User: The target is the tRNA threonylcarbamoyladenosine biosynthesis protein TsaE, from an unclassified Parcubacteria group organism.

Target sequence: MITRSPAETRAAGQAFARQLQAGDVVLLEGPLGSGKTLFVQGIAEGLGASALVTSPSFVLLQEYPLSAERVLRHLDLYRLHDPTVDLDRLGLPELLADPQAITVVEWADRMPVEALAKESRRVHVRFEHGQRENERTLDIDRPQ

Starting nanobody, numbered sequentially along the chain: EVQLVESGGGLVQAGGSLRLSCVASGITIEDHIMAWYRQPPGNERDWVATIAPDLKIYADSVKGRFTVSRDNAKNTLYLQMNSLEPEDTATYYCWDFDTNIWGQGTLVTVSS

The two are predicted to dock like this:
């Protein structure tokens, strides 16, 4: 799909949120400034999170309480120096396996394959810059 | 020299509580990502809890019973352990992600 403004990218996240279930892991990939964090803001709004979403790059992970004992987790792997080692040492695989969480991962191409269980529910979203300054291409791919 | 020194371990009855401390020297741990691990006798180290400036996460086996916290003024990381069970018997280690330094460990024994 193509979005033509920050507001449209955020609205795309809101619409996408309706497809998410507890236990889902959303894997965001794309260059800096491609709209990943705006999309997560939309997801958070669509799920009814009460707090303003900001990029957790400096902090690594933010949690946002949701209704019905669910939680939205926003993980940003940008800061990890050696993701294969660091992800495990920080307990992130256990967090990614939480059946009551919806987890959105920025910079997900840095995540080692073994960090997710083979049977995990995952959705890949690839972001690219479009032809115009405010255009973004979002490719949403749910593997089997 | 950067050092992490754990203390507060000991023998406690099931259902009891302990608070572990990890005092840092040679660094200031404010805003560091840090974790607690435990090594049961004859087993590998298991992740227990992670703390970052705005985040605390816990292994499922300790969630609701253990609390990680930090006192920046004392340059100290804490692990409050409540409702202890015999399965919590282990040597507990603190670890600092930013420096990749481990403490020496403190032994916790929970008797039935």
């Amino acid at each position: 799909m193509i979005t033509r403004s920050p507001a449209e990218t955020r609205a795309a996240g809101q619409a996408f949120a309706r497809q998410l279930q507890a236990g889902d892991v959303v894997l965001l990939e794309g260059p800096l400034g491609s709209g990943k964090t705006l999309f997560v803001q939309g997801i958070a709004e669509g799920l009814g999170a009460s707090a303003l979403v900001t990029s957790p790059s400096f902090v690594l992970l933010q949690e946002y309480p949701l209704s019905a004992e669910r939680v939205l987790r926003h993980l940003d792997l940008y800061r990890l120096h050696d993701p294969t080692v660091d992800l495990d040492r920080l307990g992130l695989p256990e967090l990614l396996a939480d059946p009551q969480a919806i987890t959105v991962v920025e910079w997900a191409d840095r995540m080692p394959v073994e960090a997710l269980a083979k049977e995990s529910r995952r959705v890949h979203v690839r972001f690219e810059h479009g032809q115009r300054e405010n255009e973004r291409t979002l490719d949403i791919d749910r593997p089997q | 020299e950067v050092q992490l020194v754990e203390s507060g371990g000991g023998l406690v009855q099931a259902g009891g509580s302990l608070r572990l401390s990890c005092v840092a020297s040679g660094i200031t741990i404010e805003d560091h990502i840090m974790a607690w691990y435990r090594q049961p006798p004859g087993n590998e180290r298991d992740w227990v809890a992670t703390i970052a400036p705005d985040l605390k996460i816990y292994a499922d086996s300790v969630k609701g019973r253990f609390t990680v916290s930090r006192d920046n003024a004392k340059n100290t990381l804490y692990l409050q352990m409540n409702s202890l069970e015999p399965e919590d018997t282990a040597t507990y280690y603190c670890w600092d992600f930013d420096t990749n330094i481990w403490g020496q460990g403190t032994l916790v024994t929970v008797s039935s």

All structures and binding outcomes here are computed, and none has been measured in an experiment.

Can you say whether, after L to R at position 55, the binder attaches to the target better than before?

Reply: No, it is predicted to attach less well. L55, in the binder's CDR2 loop, rests against the target's strand residues L61 and E63. With arginine, the model cannot place the binder reliably. Although arginine could in principle pair with E63, a compact hydrophobic side chain probably suits L61 better. Leucine stays.

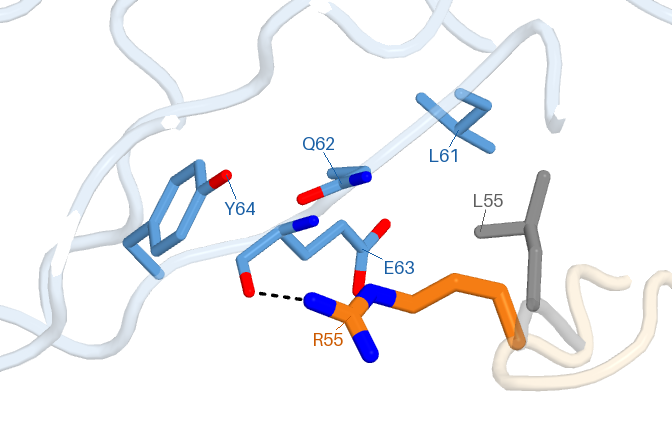
L to R at position 55 near target L61, Q62, E63 and Y64, with the old side chain gray, the new one orange and target residues blue. Each close-up shows one of several predicted models, with close polar atoms joined by dashes; only those that persist from model to model count as bonds in the text.

User: If the binder carried A to Q at position 35, would its binding get stronger?

Reply: No, it is expected to weaken. A35, in CDR1, only grazes the target's R89, and the glutamine variant has no dependable binding pose. There may be too little room for a longer side chain, so the edit is dropped.

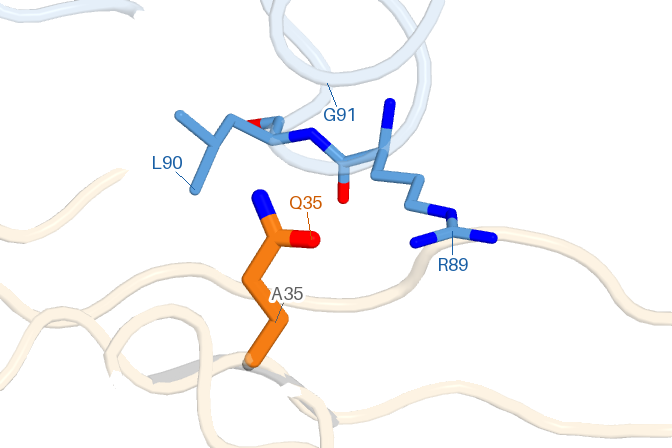
A to Q at position 35, laid onto the earlier design's pose, with target R89, L90 and G91.

User: Would A to E at position 35 strengthen the binder's grip?

Reply: No, the predicted grip weakens. Glutamate might turn alanine's light touch on target R89 into a salt bridge, yet again no convincing complex emerges. Neutral and charged replacements both fare worse, which suggests that size is the obstacle. Alanine stays.

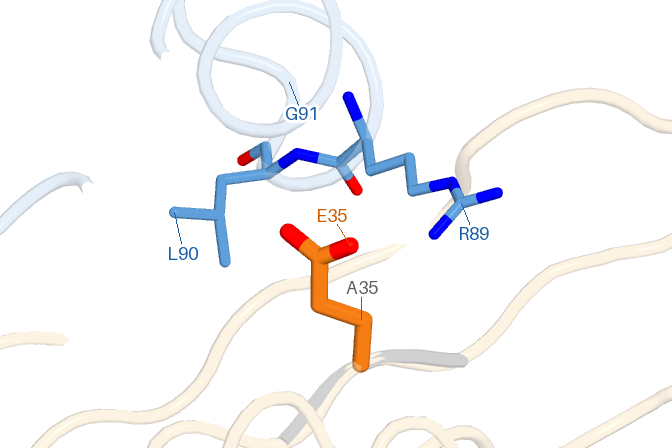
A to E at position 35, overlaid on the earlier design's pose, with target R89, L90 and G91.

User: Does A to V at position 52 represent an improvement in binding?

Reply: Yes, a predicted improvement. In CDR2, A52 just brushes the target's V59, while valine also reaches L60 and L61. The contacts remain light, but the extra methyl groups plausibly cover more of this hydrophobic stretch. This variant becomes the best design so far.

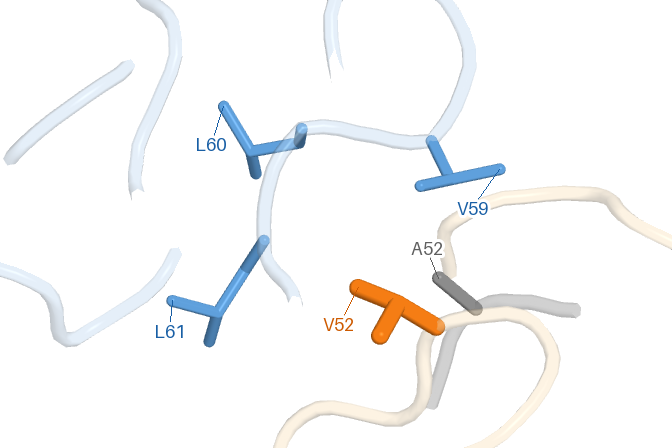
A to V at position 52, with target V59, L60 and L61.

User: Suppose the next step is I to R at position 33. What happens to binding?

Reply: Predicted binding decreases sharply. The binder's I33, in CDR1, lies against the target's L60, and with arginine the model finds no trustworthy arrangement. A long, charged side chain is probably a poor match for that leucine, especially with the target's positive R79 nearby. Isoleucine is retained.

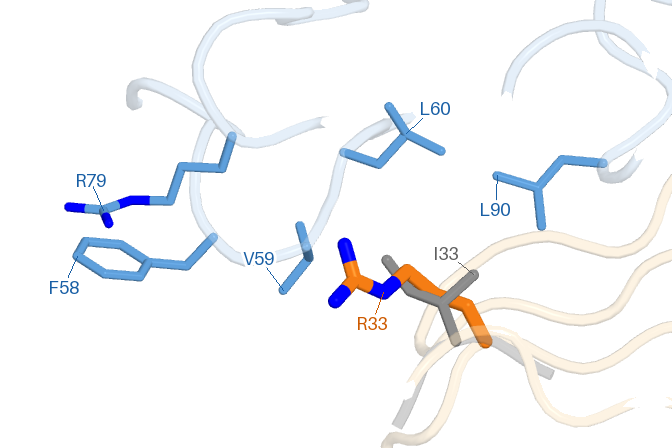
I to R at position 33, with target F58, V59, L60, R79 and L90.

User: After F to Y at position 97, does the binder attach better?

Reply: Yes, it attaches better in the prediction. F97, in CDR3, nestles against the target's L80, D86 and L90. Tyrosine preserves those contacts and adds hydrogen bonds to the backbone of target H81 and to D86. Its hydroxyl appears to satisfy polar groups at the rim of a hydrophobic patch. The best design so far now carries V52 and Y97.

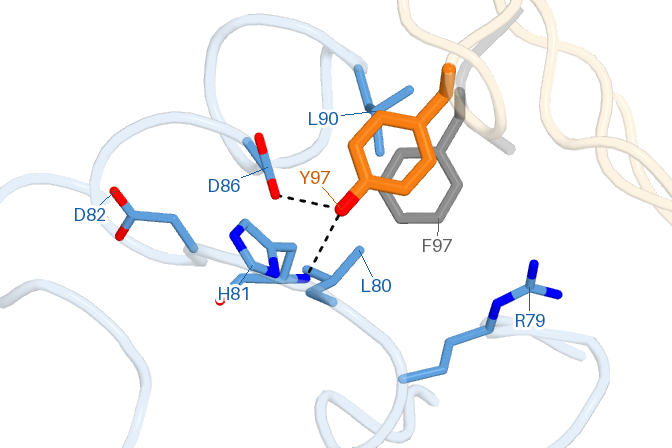
F to Y at position 97, with target R79, L80, H81, D82, D86 and L90.

User: If the binder had Y to R at position 58, would binding get stronger?

Reply: No, modelled binding stays about the same. Either side chain at this CDR2 position only skims the target's E94, and arginine forms no salt bridge. Elsewhere, the binder's D60 gains a backbone hydrogen bond with E94, while its W47 loses contact with that residue. These shifts may cancel out, and the edit is not kept.

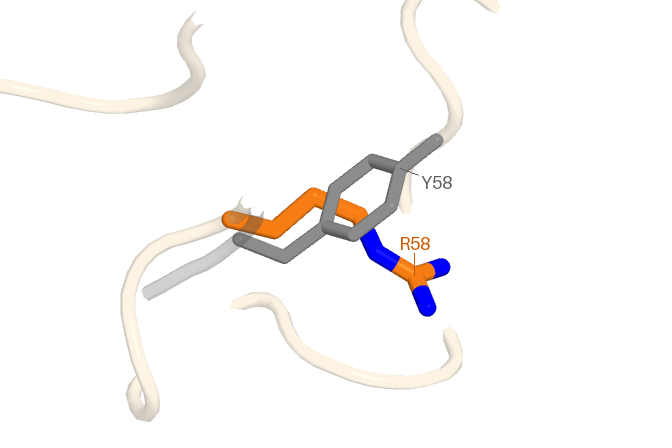
Y to R at position 58, with no target residue close enough to be drawn.

User: Would W to Y at position 95 strengthen the grip?

Reply: No, the computed grip is far weaker. W95, in CDR3, presses against the target's helix residues R89 and L90. Tyrosine holds on to R89 but loses L90, and the binder's I57 also parts from target L95. The smaller ring seems unable to span the same surface, so tryptophan stays.

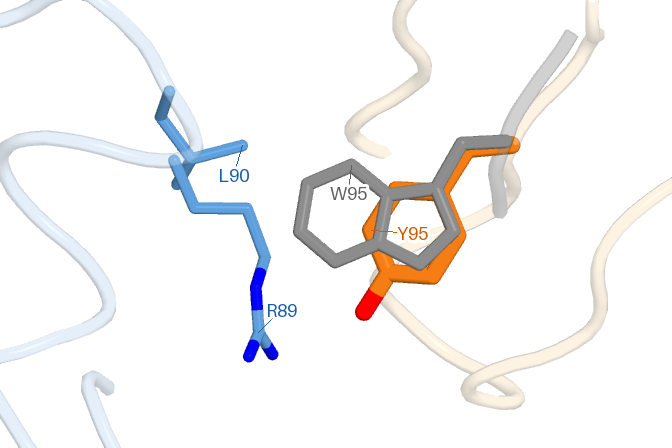
W to Y at position 95, with target R89 and L90.

User: Is I to V at position 33 an improvement?

Reply: No, predicted binding is neither better nor worse. In the best design so far, I33 meets the target's L60, R79 and L90. Valine gives up R79 but still reaches both leucines, which suggests that the hydrophobic contacts are what matter here. With nothing gained, I33 remains.

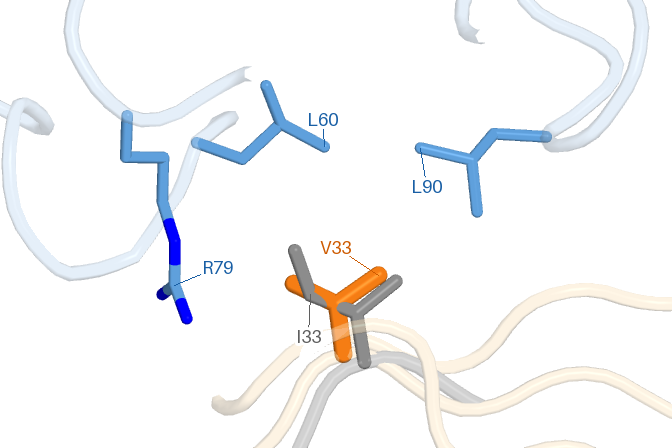
I to V at position 33, with target L60, R79 and L90.

User: What happens to binding with W to F at position 95?

Reply: Binding is predicted to decrease. Like tyrosine, phenylalanine keeps tryptophan's contact with target R89 and loses L90, though the setback is smaller. Being aromatic is apparently not enough, and tryptophan's broad double ring likely supplies the needed reach. W95 is retained.

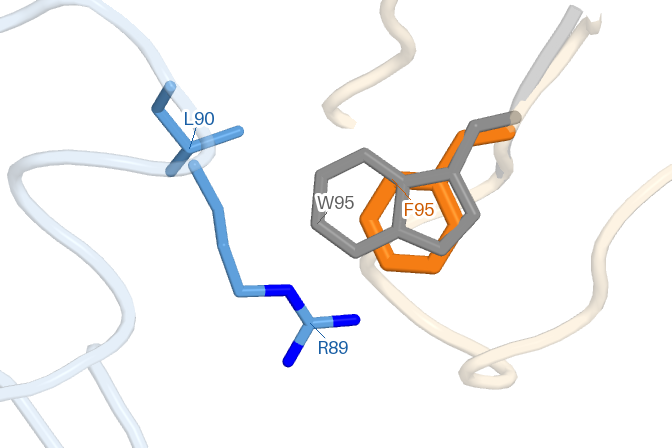
W to F at position 95, with target R89 and L90.

User: Can you say whether the binder attaches better after T to K at position 50?

Reply: No, it is expected to attach far less well. T50, in CDR2, sits against the target's L90 and hydrogen-bonds to its backbone. The lysine variant cannot be positioned with any certainty. A long, charged chain probably cannot reproduce that close fit, and the edit is discarded.

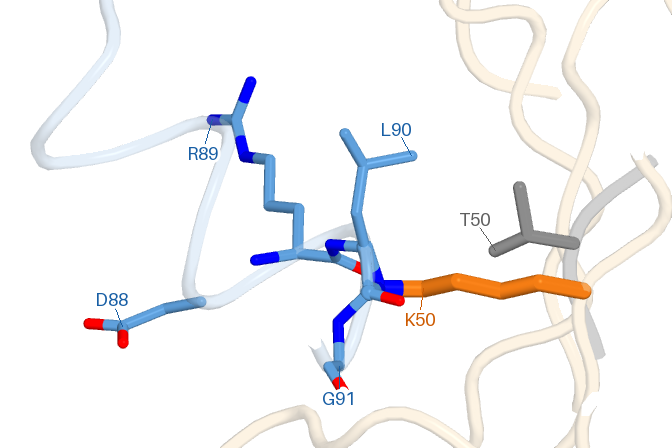
T to K at position 50, with target D88, R89, L90 and G91.

User: With Y to S at position 97, would binding get stronger?

Reply: No, it would be much weaker, according to the prediction. Serine only grazes the target's H81, D86 and L90, losing tyrosine's contact with L80 and its hydrogen bonds. The hydroxyl seems useful only when a ring fills the space and carries it out to its partners. Y97 stays.

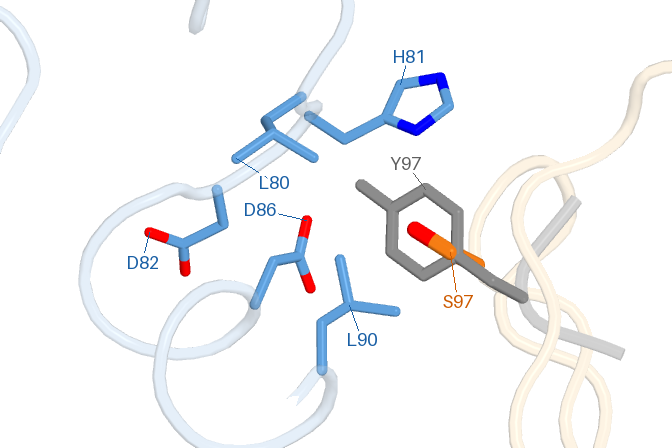
Y to S at position 97, with target L80, H81, D82, D86 and L90.

User: Would D to V at position 98 strengthen the binder's hold?

Reply: No, the modelled hold weakens. D98, in CDR3, forms a salt bridge with the target's R79, whereas valine merely brushes H81. The lost bridge need not be the cause, since a branched hydrophobic residue may simply suit this polar spot poorly. Aspartate is kept.

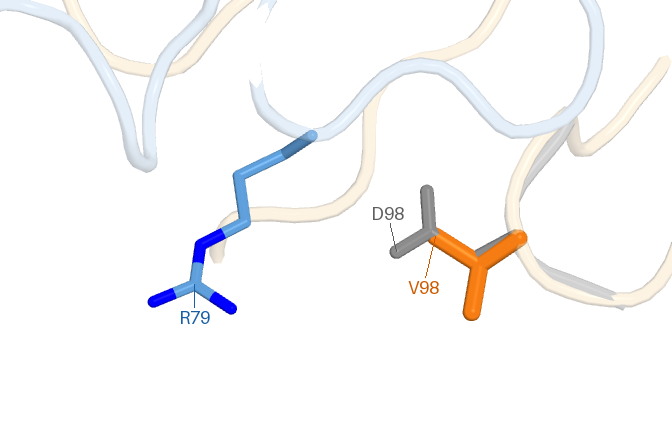
D to V at position 98, with target R79.

User: Does N to Q at position 100 improve binding?

Reply: No, the prediction is neither better nor worse. N100, in CDR3, hydrogen-bonds to the target's R89, which the longer glutamine touches only lightly. The binder's W95 also loses contact with target L90. The contacts do not explain why this costs so little, and they caution against attributing the results at position 95 to L90 alone. N100 remains.

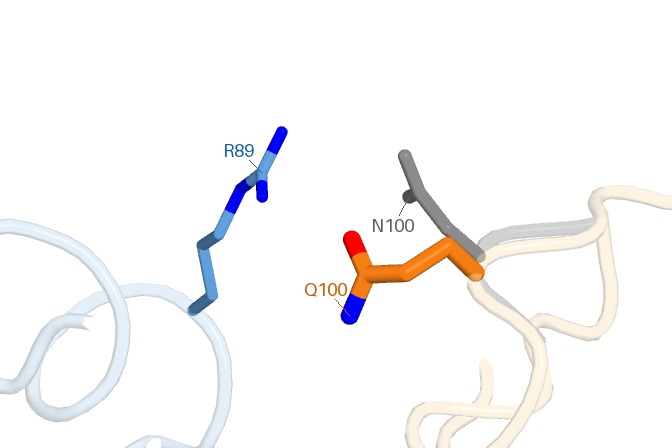
N to Q at position 100, with target R89.

User: Suppose the edit is L to I at position 55. What happens to binding?

Reply: Predicted binding increases. Isoleucine maintains leucine's contacts with the target's L61 and E63 and adds Q62. It is similarly hydrophobic but branches closer to the backbone, which may let it lie more snugly along this strand. I55 joins V52 and Y97 in the best design so far.

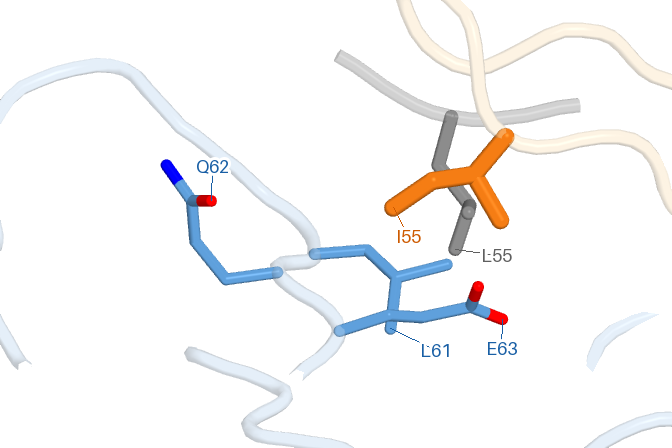
L to I at position 55, with target L61, Q62 and E63.

User: Does the binder attach better after N to D at position 100?

Reply: No, it is predicted to attach about as before. In the best design so far, N100 only skims the target's R89, and aspartate makes a salt bridge with it. The cost of pulling water away from the charges may offset their attraction. The edit is not carried forward.

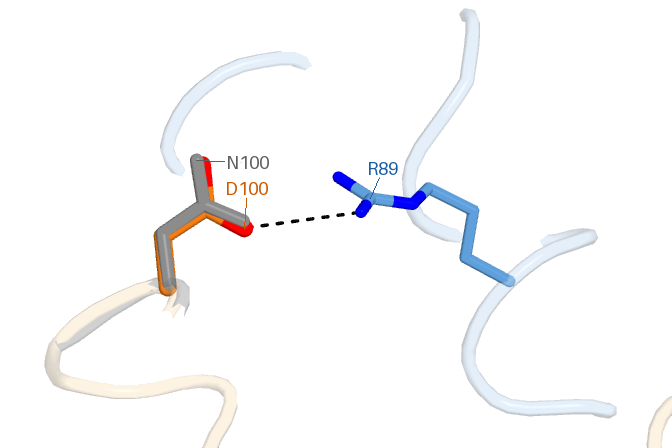
N to D at position 100, with target R89.

User: If the best design so far, now with I55, carried Y to R at position 58, would binding get stronger?

Reply: No, this time it is expected to weaken. Tyrosine lightly touches the target's E94, while arginine makes no lasting contact. The binder's I57 gains contact with target L61, and its N100 hydrogen-bonds to R89, so the contacts do not readily explain the decline. An edit that is neutral in one design can evidently fare differently in another. Y58 stays.

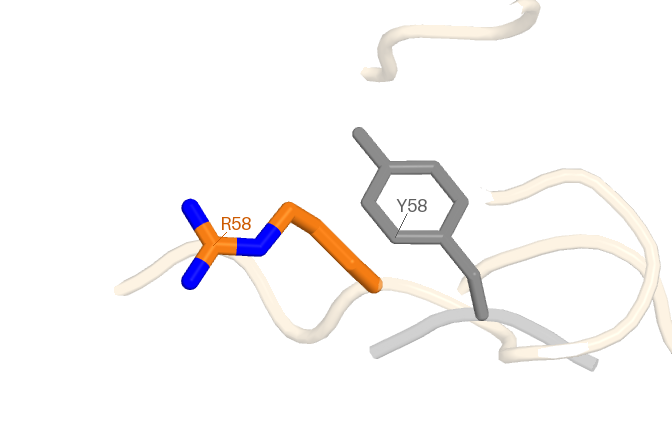
Y to R at position 58 in the design carrying I55, with no target residue near enough to be drawn.

User: Would D to K at position 98 strengthen the grip?

Reply: No, computed binding stays roughly where it was. In the best design so far, D98 only grazes the target's H81, and lysine has no consistent partner. The binder's N100 gains a hydrogen bond to target R89, while its I33 loses contact with L90. Tolerance of a reversed charge suggests that the earlier salt bridge to R79 is dispensable. The edit is not adopted.

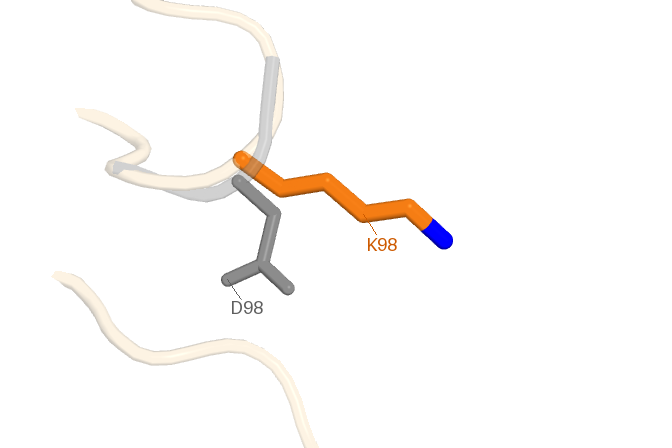
D to K at position 98, with no target residue close enough to be drawn.

User: Which design is best overall, and what does this target want from a binder?

Reply: The best design combines A to V at position 52, F to Y at position 97 and L to I at position 55. It is predicted to bind far better than the starting nanobody, though confidence in its interface is only moderate.

Its sequence is: EVQLVESGGGLVQAGGSLRLSCVASGITIEDHIMAWYRQPPGNERDWVATIVPDIKIYADSVKGRFTVSRDNAKNTLYLQMNSLEPEDTATYYCWDYDTNIWGQGTLVTVSS

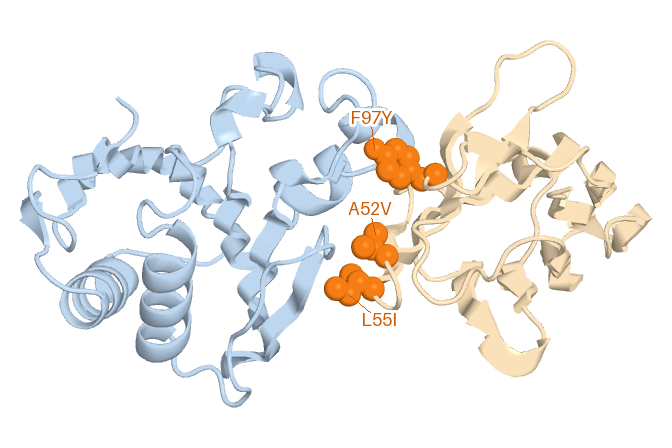
The whole final complex, with the target pale blue, the binder pale orange and the side chains that differ from the start as orange spheres.

The predictions favor a close, largely hydrophobic fit around the target's R89 and L90. On the binder, that means tryptophan at 95, a small threonine at 50 to reach the L90 backbone, and tyrosine at 97, whose ring meets target L80 and L90 while its hydroxyl can bond to H81 and D86. Along the target's L60 to E63, they favor branched hydrophobic residues: isoleucine or valine at 33, valine at 52 and isoleucine at 55. The binder's framework residues Y37 and W47, along with I57 in CDR2, add contacts from target R89 to L95, but no edit tests them.

The predictions disfavor long, positively charged side chains at binder positions 33, 50 and 55, glutamine or glutamate at 35, smaller rings at 95, serine at 97 and valine at 98. Changing the charge at 58, 98 or 100 brings no predicted gain, even when a salt bridge forms. What they reward are modest changes in shape that preserve existing contacts and extend them.